Changing a nanobody against a lipoate--protein ligase

The target, a TACK group lipoate--protein ligase or possibly one domain of it: MRRTSMGKTLKVEMTMNVSEGRIVNVTISGDFFAYPSETLEELELEIRGKTVEEALKIIDDYEGRVKLVGASLQDVKQLIQQAGREKPDRKSPA

The starting binder, a 118-residue nanobody: EVQLQESGGGLVQAGGSLRLSCAASGSISSYDFLGWYRQAPGKQREVVAVIAPGDITEYVDSVKGRFTISRDNAKNTVYLQMNSLKPEDTAVYYCNVESFSDPSRHEWGKGTLVTVSS

Predicted starting complex, target first:
Amino acid sequence: MRRTSMGKTLKVEMTMNVSEGRIVNVTISGDFFAYPSETLEELELEIRGKTVEEALKIIDDYEGRVKLVGASLQDVKQLIQQAGREKPDRKSPA
Amino acid sequence: EVQLQESGGGLVQAGGSLRLSCAASGSISSYDFLGWYRQAPGKQREVVAVIAPGDITEYVDSVKGRFTISRDNAKNTVYLQMNSLKPEDTAVYYCNVESFSDPSRHEWGKGTLVTVSS
């Protein structure tokens, strides 16, 4: 599955079960090509239910199994790490 | 390992055409992905078109139907035919070759400027 988001090279959207610290869903999109395209979808599915740390290891296993052209799996890892640290910004008090 | 040099850029009016060439100093057939990227002022470099294994071609939506990537292995050259050019296509265009299994086999050209005037 190729993911395209006009005007952005790479975007990761992630939802977390905060009480368990586990990923509920992740979508990797942007102006890049995945080869094979279905393998990127498999990666997204395998990450479900995992902690961020487990997800990073899974992504490492996909090196050599899927190629992103115009982006990199290292960038995906960085975005997942950032999303896992980031507090929701809903104008919540500190 | 190989060195890449783009040519064919220039100033063209909207609706016009240009053909970019990317000459390699050695064999391009040992690389798995051959591509063109572009970088407009103030923006990140973005992929435009790629040739993947099996001669599968892919294009970003903004150029699909207008641009064609091709190659000539005997000449170690990659091409980008750009038709129906728009001012939004103004950018420095870069040629790139990559290996699937070896991230260190990743080479960029120096770029060629394409300016599309309205």

The target site comprises strand residues M6, T9, F33, Y35, K67 and V69, and loop residues D31, F32, P36, G64, R65, V66 and G70. Numbering runs sequentially along each chain, without an antibody scheme. All structures are modelled and all effects judged by a computed score, with nothing measured in a laboratory.

Each variant is built on the best design so far, called the reference. Changed residues always belong to the binder, and the partners they touch to the target.

1. What do A52->F and E58->K do in CDR2, where A52 rests against target Y35 and E58 against target F33?

Result: The variant ranks about level, and the reference stays. F52 reaches both target rings and K58 still touches target F33, but binder Y37 loses its hydrogen bond and packing with target G70. Gain and loss may cancel.

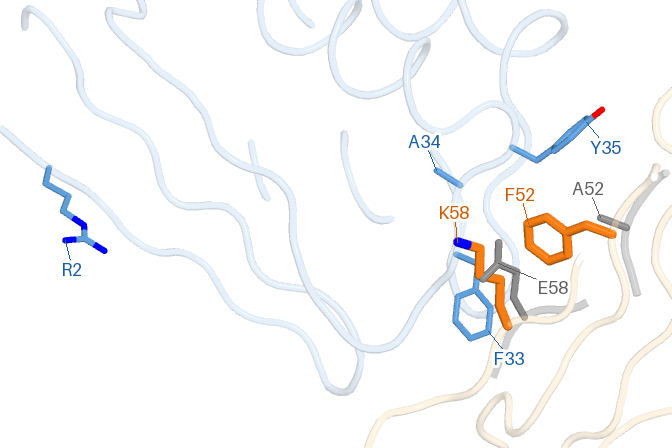
A52->F and E58->K near target F33 and Y35, with old side chains gray, new ones orange and target residues blue. Each close-up shows one of several predicted models, with close polar atoms joined by dashes; the text follows the consensus of the predictions, so the two can differ.

2. What about V50->W, P53->L and F100->N? In CDR2, V50 touches target F33 and V69, and P53 touches Y35. F100, in CDR3, lies against target Y35 and the G64 to K67 stretch.

Result: Predicted affinity falls sharply, and no reliable pose emerges. Small, polar asparagine probably cannot replace a broad ring, though either other change could contribute.

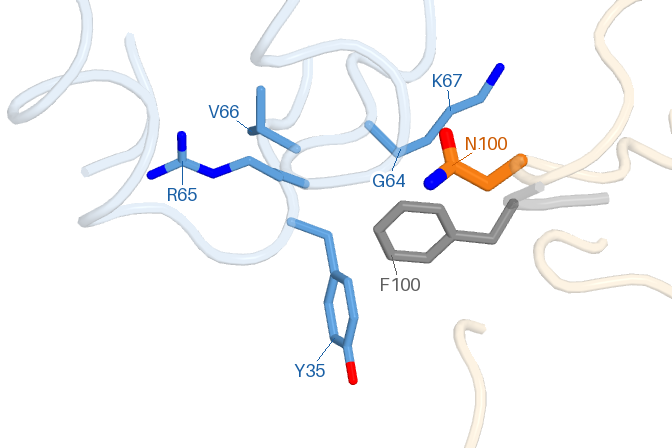
F100->N, overlaid on the reference pose, with target Y35 and G64 to K67.

3. Binder F33, in CDR1, sits against target Y35, K67 and V69. How does F33->L fare with F100->Y, at the ring covering target G64 to K67?

Result: The pair ranks worse, with an uncertain pose. Leucine may supply too little flat surface, or tyrosine's hydroxyl may fit poorly.

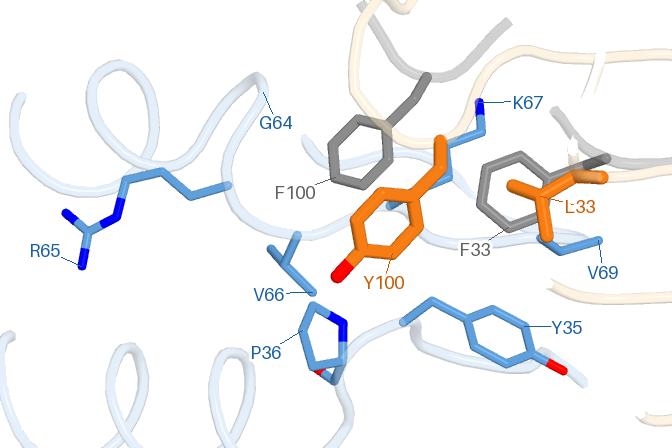
F100->Y and F33->L near target Y35, G64 to K67 and V69.

4. Binder E98, in CDR3, forms a salt bridge with target K67. What follows from E98->W, with V50->L beside target F33 and V69, and P53->M beside Y35?

Result: Binding is predicted to weaken greatly, and the model cannot place the binder reliably. All three side chains grow, so crowding is plausible, as is a cost from losing lysine's partner.

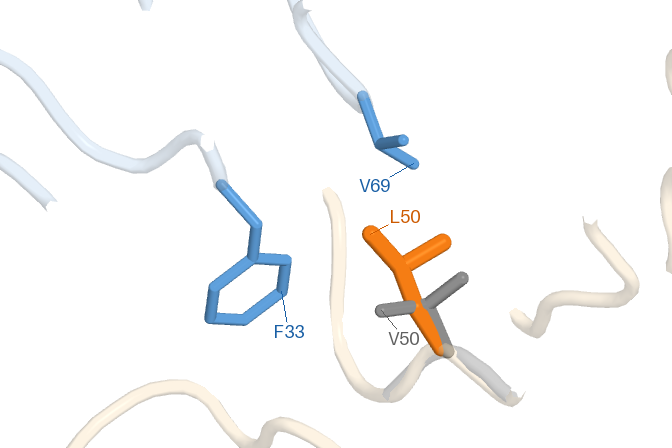
V50->L, overlaid on the reference pose, with target F33 and V69.

5. The backbone of binder Y59, in CDR2, hydrogen-bonds to target R2. What happens with Y59->W, plus F33->W and F100->L at the two rings touching target Y35 and K67?

Result: This variant is far inferior by the score and has no dependable pose. Keeping these positions hydrophobic is evidently not enough, so shape may matter.

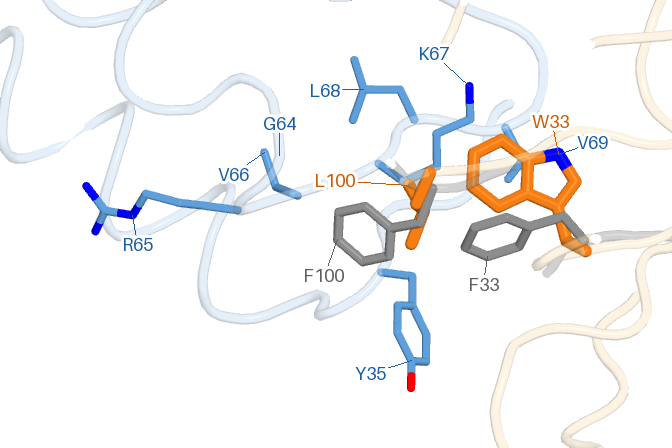
F100->L and F33->W, overlaid on the reference pose, with target Y35 and G64 to V69.

6. How about E58->M beside target F33, Y59->D beside R2, and F100->I beside Y35 and G64 to K67?

Result: Predicted affinity falls. The pose shifts, with M58 still on target F33, D59 lacking a steady partner and I100 keeping only Y35. Binder Q44 gains target K8, while binder Y37 leaves G70. Isoleucine seems unable to span the ring's patch.

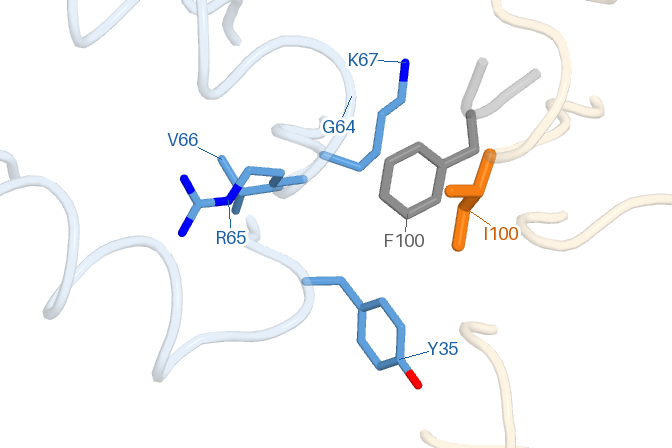
F100->I with target Y35 and G64 to K67.

7. What comes of F33->V against target Y35, K67 and V69, E58->A against target F33, and F100->H against Y35 and G64 to K67?

Result: The variant ranks far worse, and its placement is unresolved. Two side chains shrink and a ring turns polar, probably removing nonpolar packing.

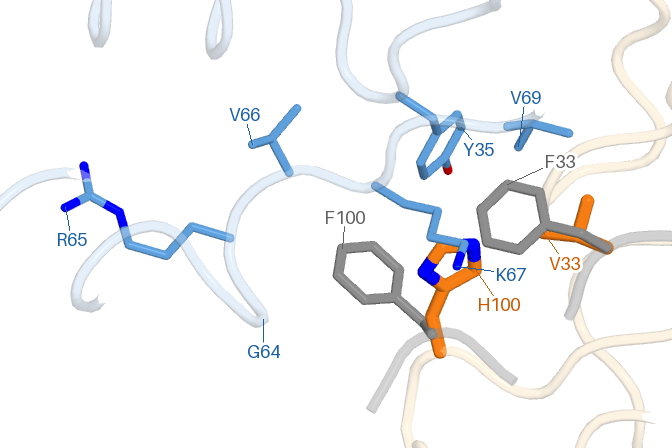
F100->H and F33->V, overlaid on the reference pose, with target Y35, G64 to K67 and V69.

8. Binder D55, in CDR2, has no steady partner, while E98 pairs with target K67. What do D55->G and E98->Q bring?

Result: They are predicted to strengthen binding, and both enter the reference. Q98 hydrogen-bonds to K67 and packs against it, so a neutral partner appears workable. G55 has no lasting contact but might relax the loop; the two effects cannot be separated.

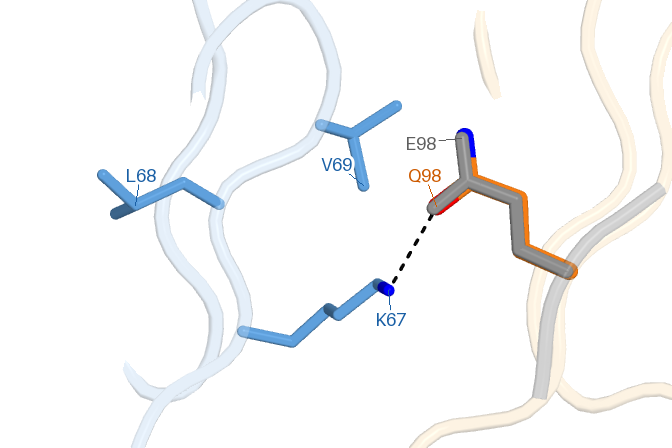
E98->Q with target K67, L68 and V69.

9. Binder S99, in CDR3, only grazes target K67. How does S99->D do with F33->W, at the ring against target Y35, K67 and V69?

Result: Predicted affinity drops steeply, with no trustworthy pose. Tryptophan may be too bulky, or aspartate may disturb the loop carrying binder F100.

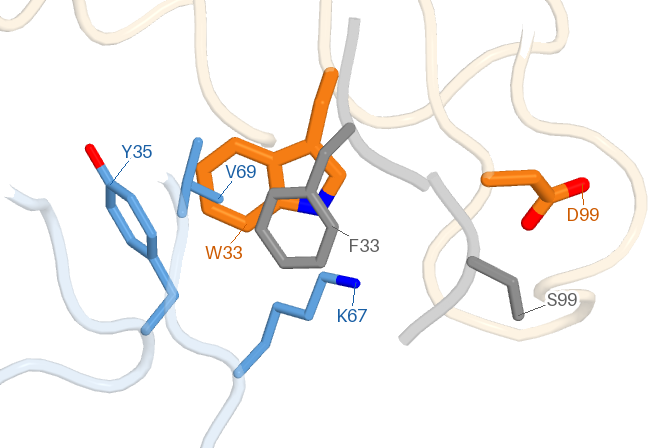
F33->W and S99->D near target Y35, K67 and V69.

10. Binder I56, in CDR2, brushes target Y35, and Q98 hydrogen-bonds to K67. What is the effect of I56->V and Q98->H?

Result: The pair is much inferior by the score. V56 has no steady contact, and H98 touches target V69 instead of K67. Losing the polar link to lysine is a likely cost.

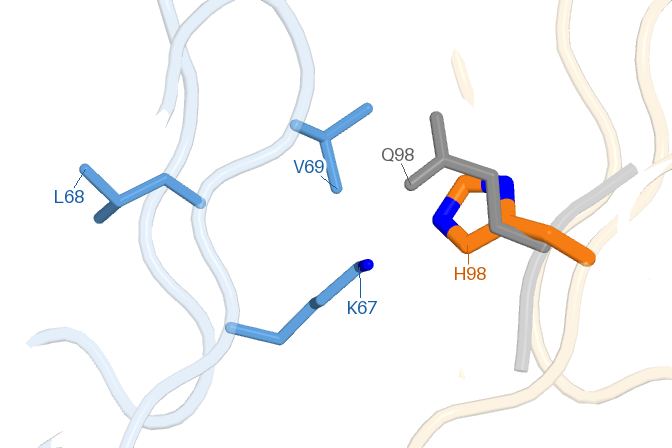
Q98->H with target K67, L68 and V69.

11. Binder F33 and F100 both touch target K67 and Y35, and V50 touches target F33 and V69. What of F33->D, V50->I and F100->I?

Result: They are predicted to diminish binding greatly. In a different pose, D33 forms a salt bridge with K67, I50 also touches that lysine, and I100 has no steady partner. One charge pair apparently cannot repay the lost packing.

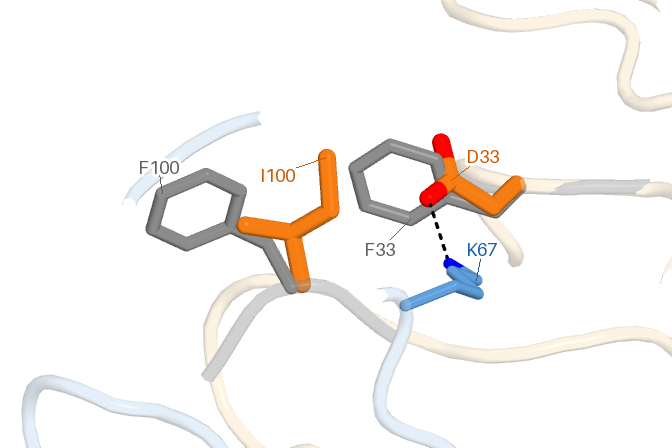
F100->I and F33->D with target K67, the old binder overlaid on the new pose.

12. Binder A52 touches target Y35, E58 now touches M1 and F33, and Q98 hydrogen-bonds to K67. Where do A52->I, E58->K and Q98->E lead?

Result: The variant is superior by the score, and all three changes carry forward. E98 restores the salt bridge, K58 lies on target F33, I52 only skims Y35, and binder V60 gains target F33. The charge pair may help, but no change is isolated, and E58->K brought no net gain alongside A52->F.

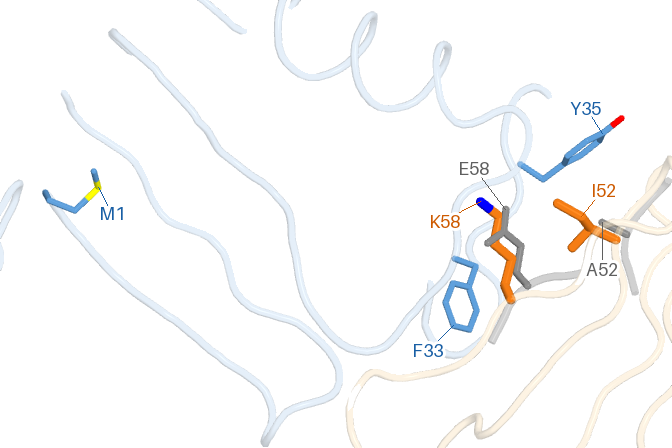
E58->K and A52->I with target M1, F33 and Y35.

13. Binder Y59 now just brushes target F33, while F100 covers Y35 and R65 to K67. What do Y59->F and F100->V yield?

Result: The ranking is far worse. F59 keeps its marginal contact and binder I52 settles against Y35, but V100 has no steady partner. The missing ring is the likelier cause.

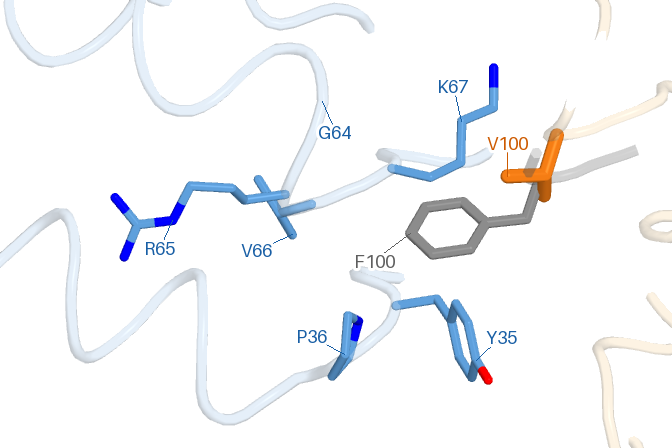
F100->V with target Y35, P36 and G64 to K67.

14. What about K58->F against target F33, with F100->D against Y35 and R65 to K67?

Result: Predicted binding weakens severely, leaving the pose undetermined. Despite the basic target residues nearby, an acid probably cannot replace the ring's packing, although F58 may share the blame.

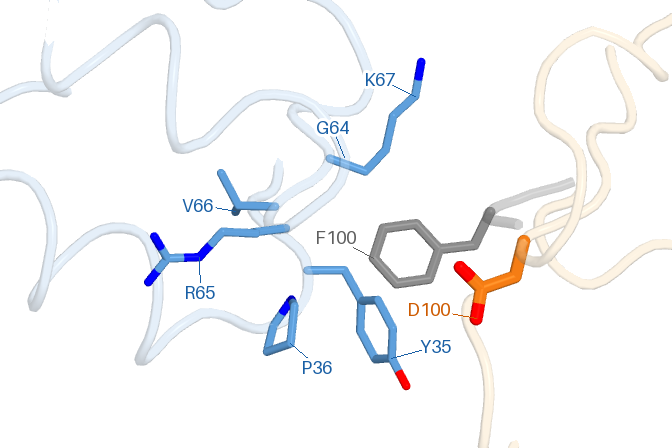
F100->D, overlaid on the reference pose, with target Y35, P36 and G64 to K67.

15. Binder I52 skims target Y35, P53 rests on it, and Y59 grazes target F33. How do I52->L, P53->L and Y59->R fare?

Result: They rank much worse. Both leucines pack against Y35 and R59 still grazes target F33, so contacts do not explain the drop. Proline may be needed to shape the loop.

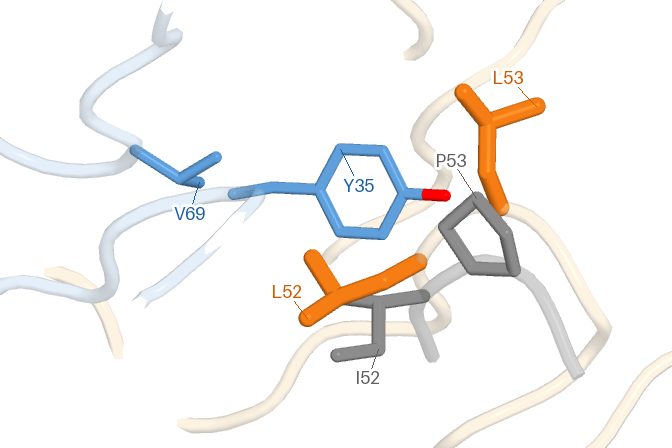
P53->L and I52->L with target Y35 and V69.

16. Binder T57 in CDR2 and H106 in CDR3 have no steady partners. What follows from T57->L and H106->N?

Result: Predicted affinity rises, and the reference takes both. Neither new residue makes a lasting target contact, so any explanation, such as altered loop shape, is conjecture.

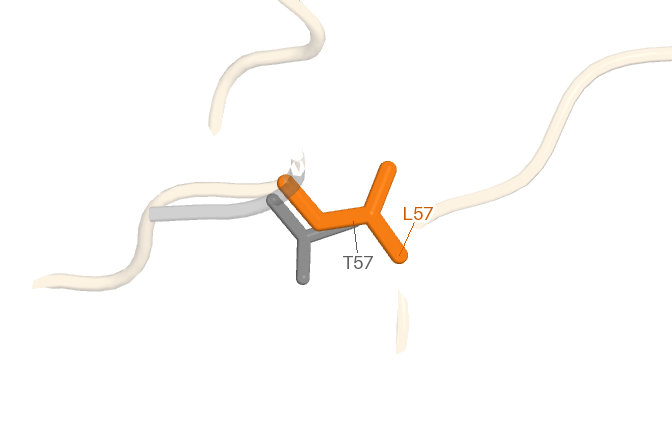
T57->L, with no target residue near enough to draw.

17. What happens with F33->W against target Y35, K67 and V69, together with K58->Y against target F33?

Result: The variant is far inferior by the score and lacks a credible pose. Every variant carrying W33 behaves this way, suggesting limited room, though it never appears alone.

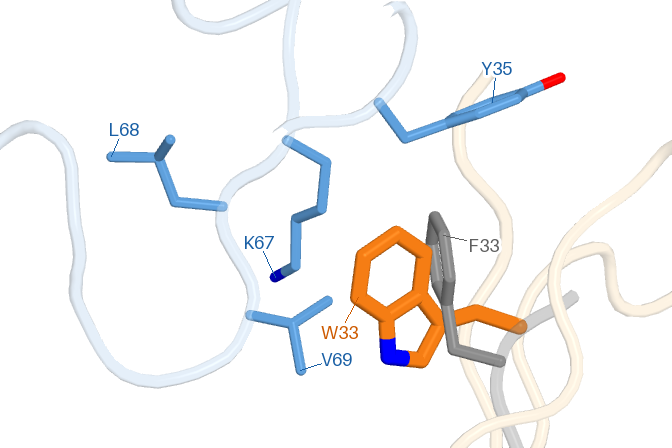
F33->W with target Y35 and K67 to V69.

18. How does F33->L, at the ring on target Y35, K67 and V69, combine with P53->I beside Y35?

Result: Predicted affinity falls a long way. L33 retains only V69. Binder I52, I53 and I56 pack on Y35, but V50 loses target V69 and F100 loses G64 and R65. The ring at 33 may help seat its neighbours.

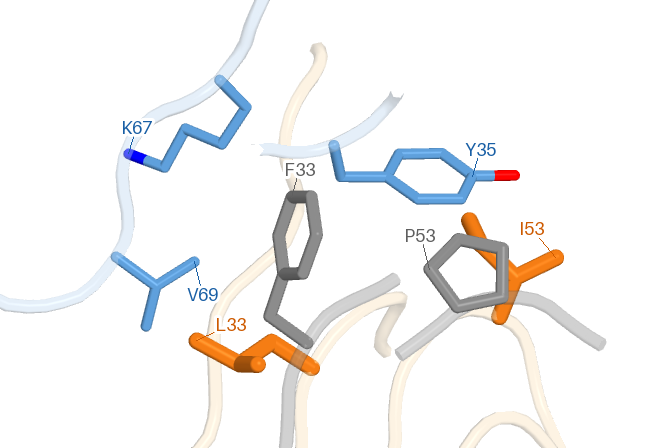
F33->L and P53->I with target Y35, K67 and V69.

The best design is variant 16, which ranks far better than the start and has a confidently predicted interface. It carries A52->I, D55->G, T57->L, E58->K and H106->N: EVQLQESGGGLVQAGGSLRLSCAASGSISSYDFLGWYRQAPGKQREVVAVIIPGGILKYVDSVKGRFTISRDNAKNTVYLQMNSLKPEDTAVYYCNVESFSDPSRNEWGKGTLVTVSS

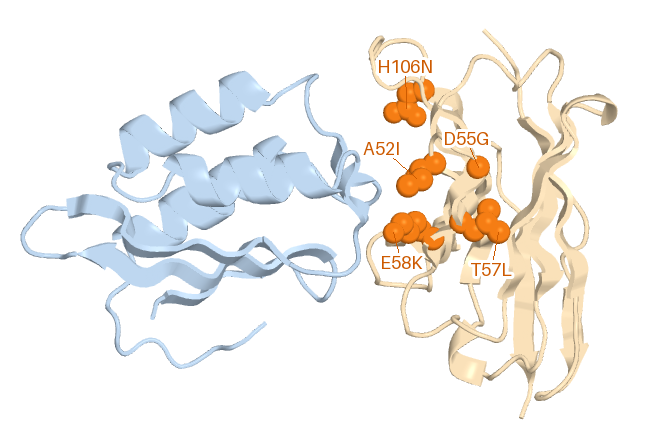
The final complex, with the target pale blue, the binder pale orange and side chains differing from the start as orange spheres.

What does this target want? The predictions favor phenylalanine at binder 33, against target Y35, K67 and V69, and at binder 100, across Y35 and G64 to K67. They favor compact V50 against target F33 and V69, P53 against Y35, and glutamate or glutamine at 98 to partner K67. Binder K58, V47 and V60 pack around target F33, while framework Y37 touches target G70 and Q44 hydrogen-bonds to T9.

The predictions discourage replacing either phenylalanine, even with another aromatic, enlarging residue 50, removing P53 or putting a ring at 98. Every variant replacing Y59 also ranks worse. These changes always come with others, so each verdict is an inference. The retained changes lie at the edge of the interface or outside it, leaving the central side chains as they began.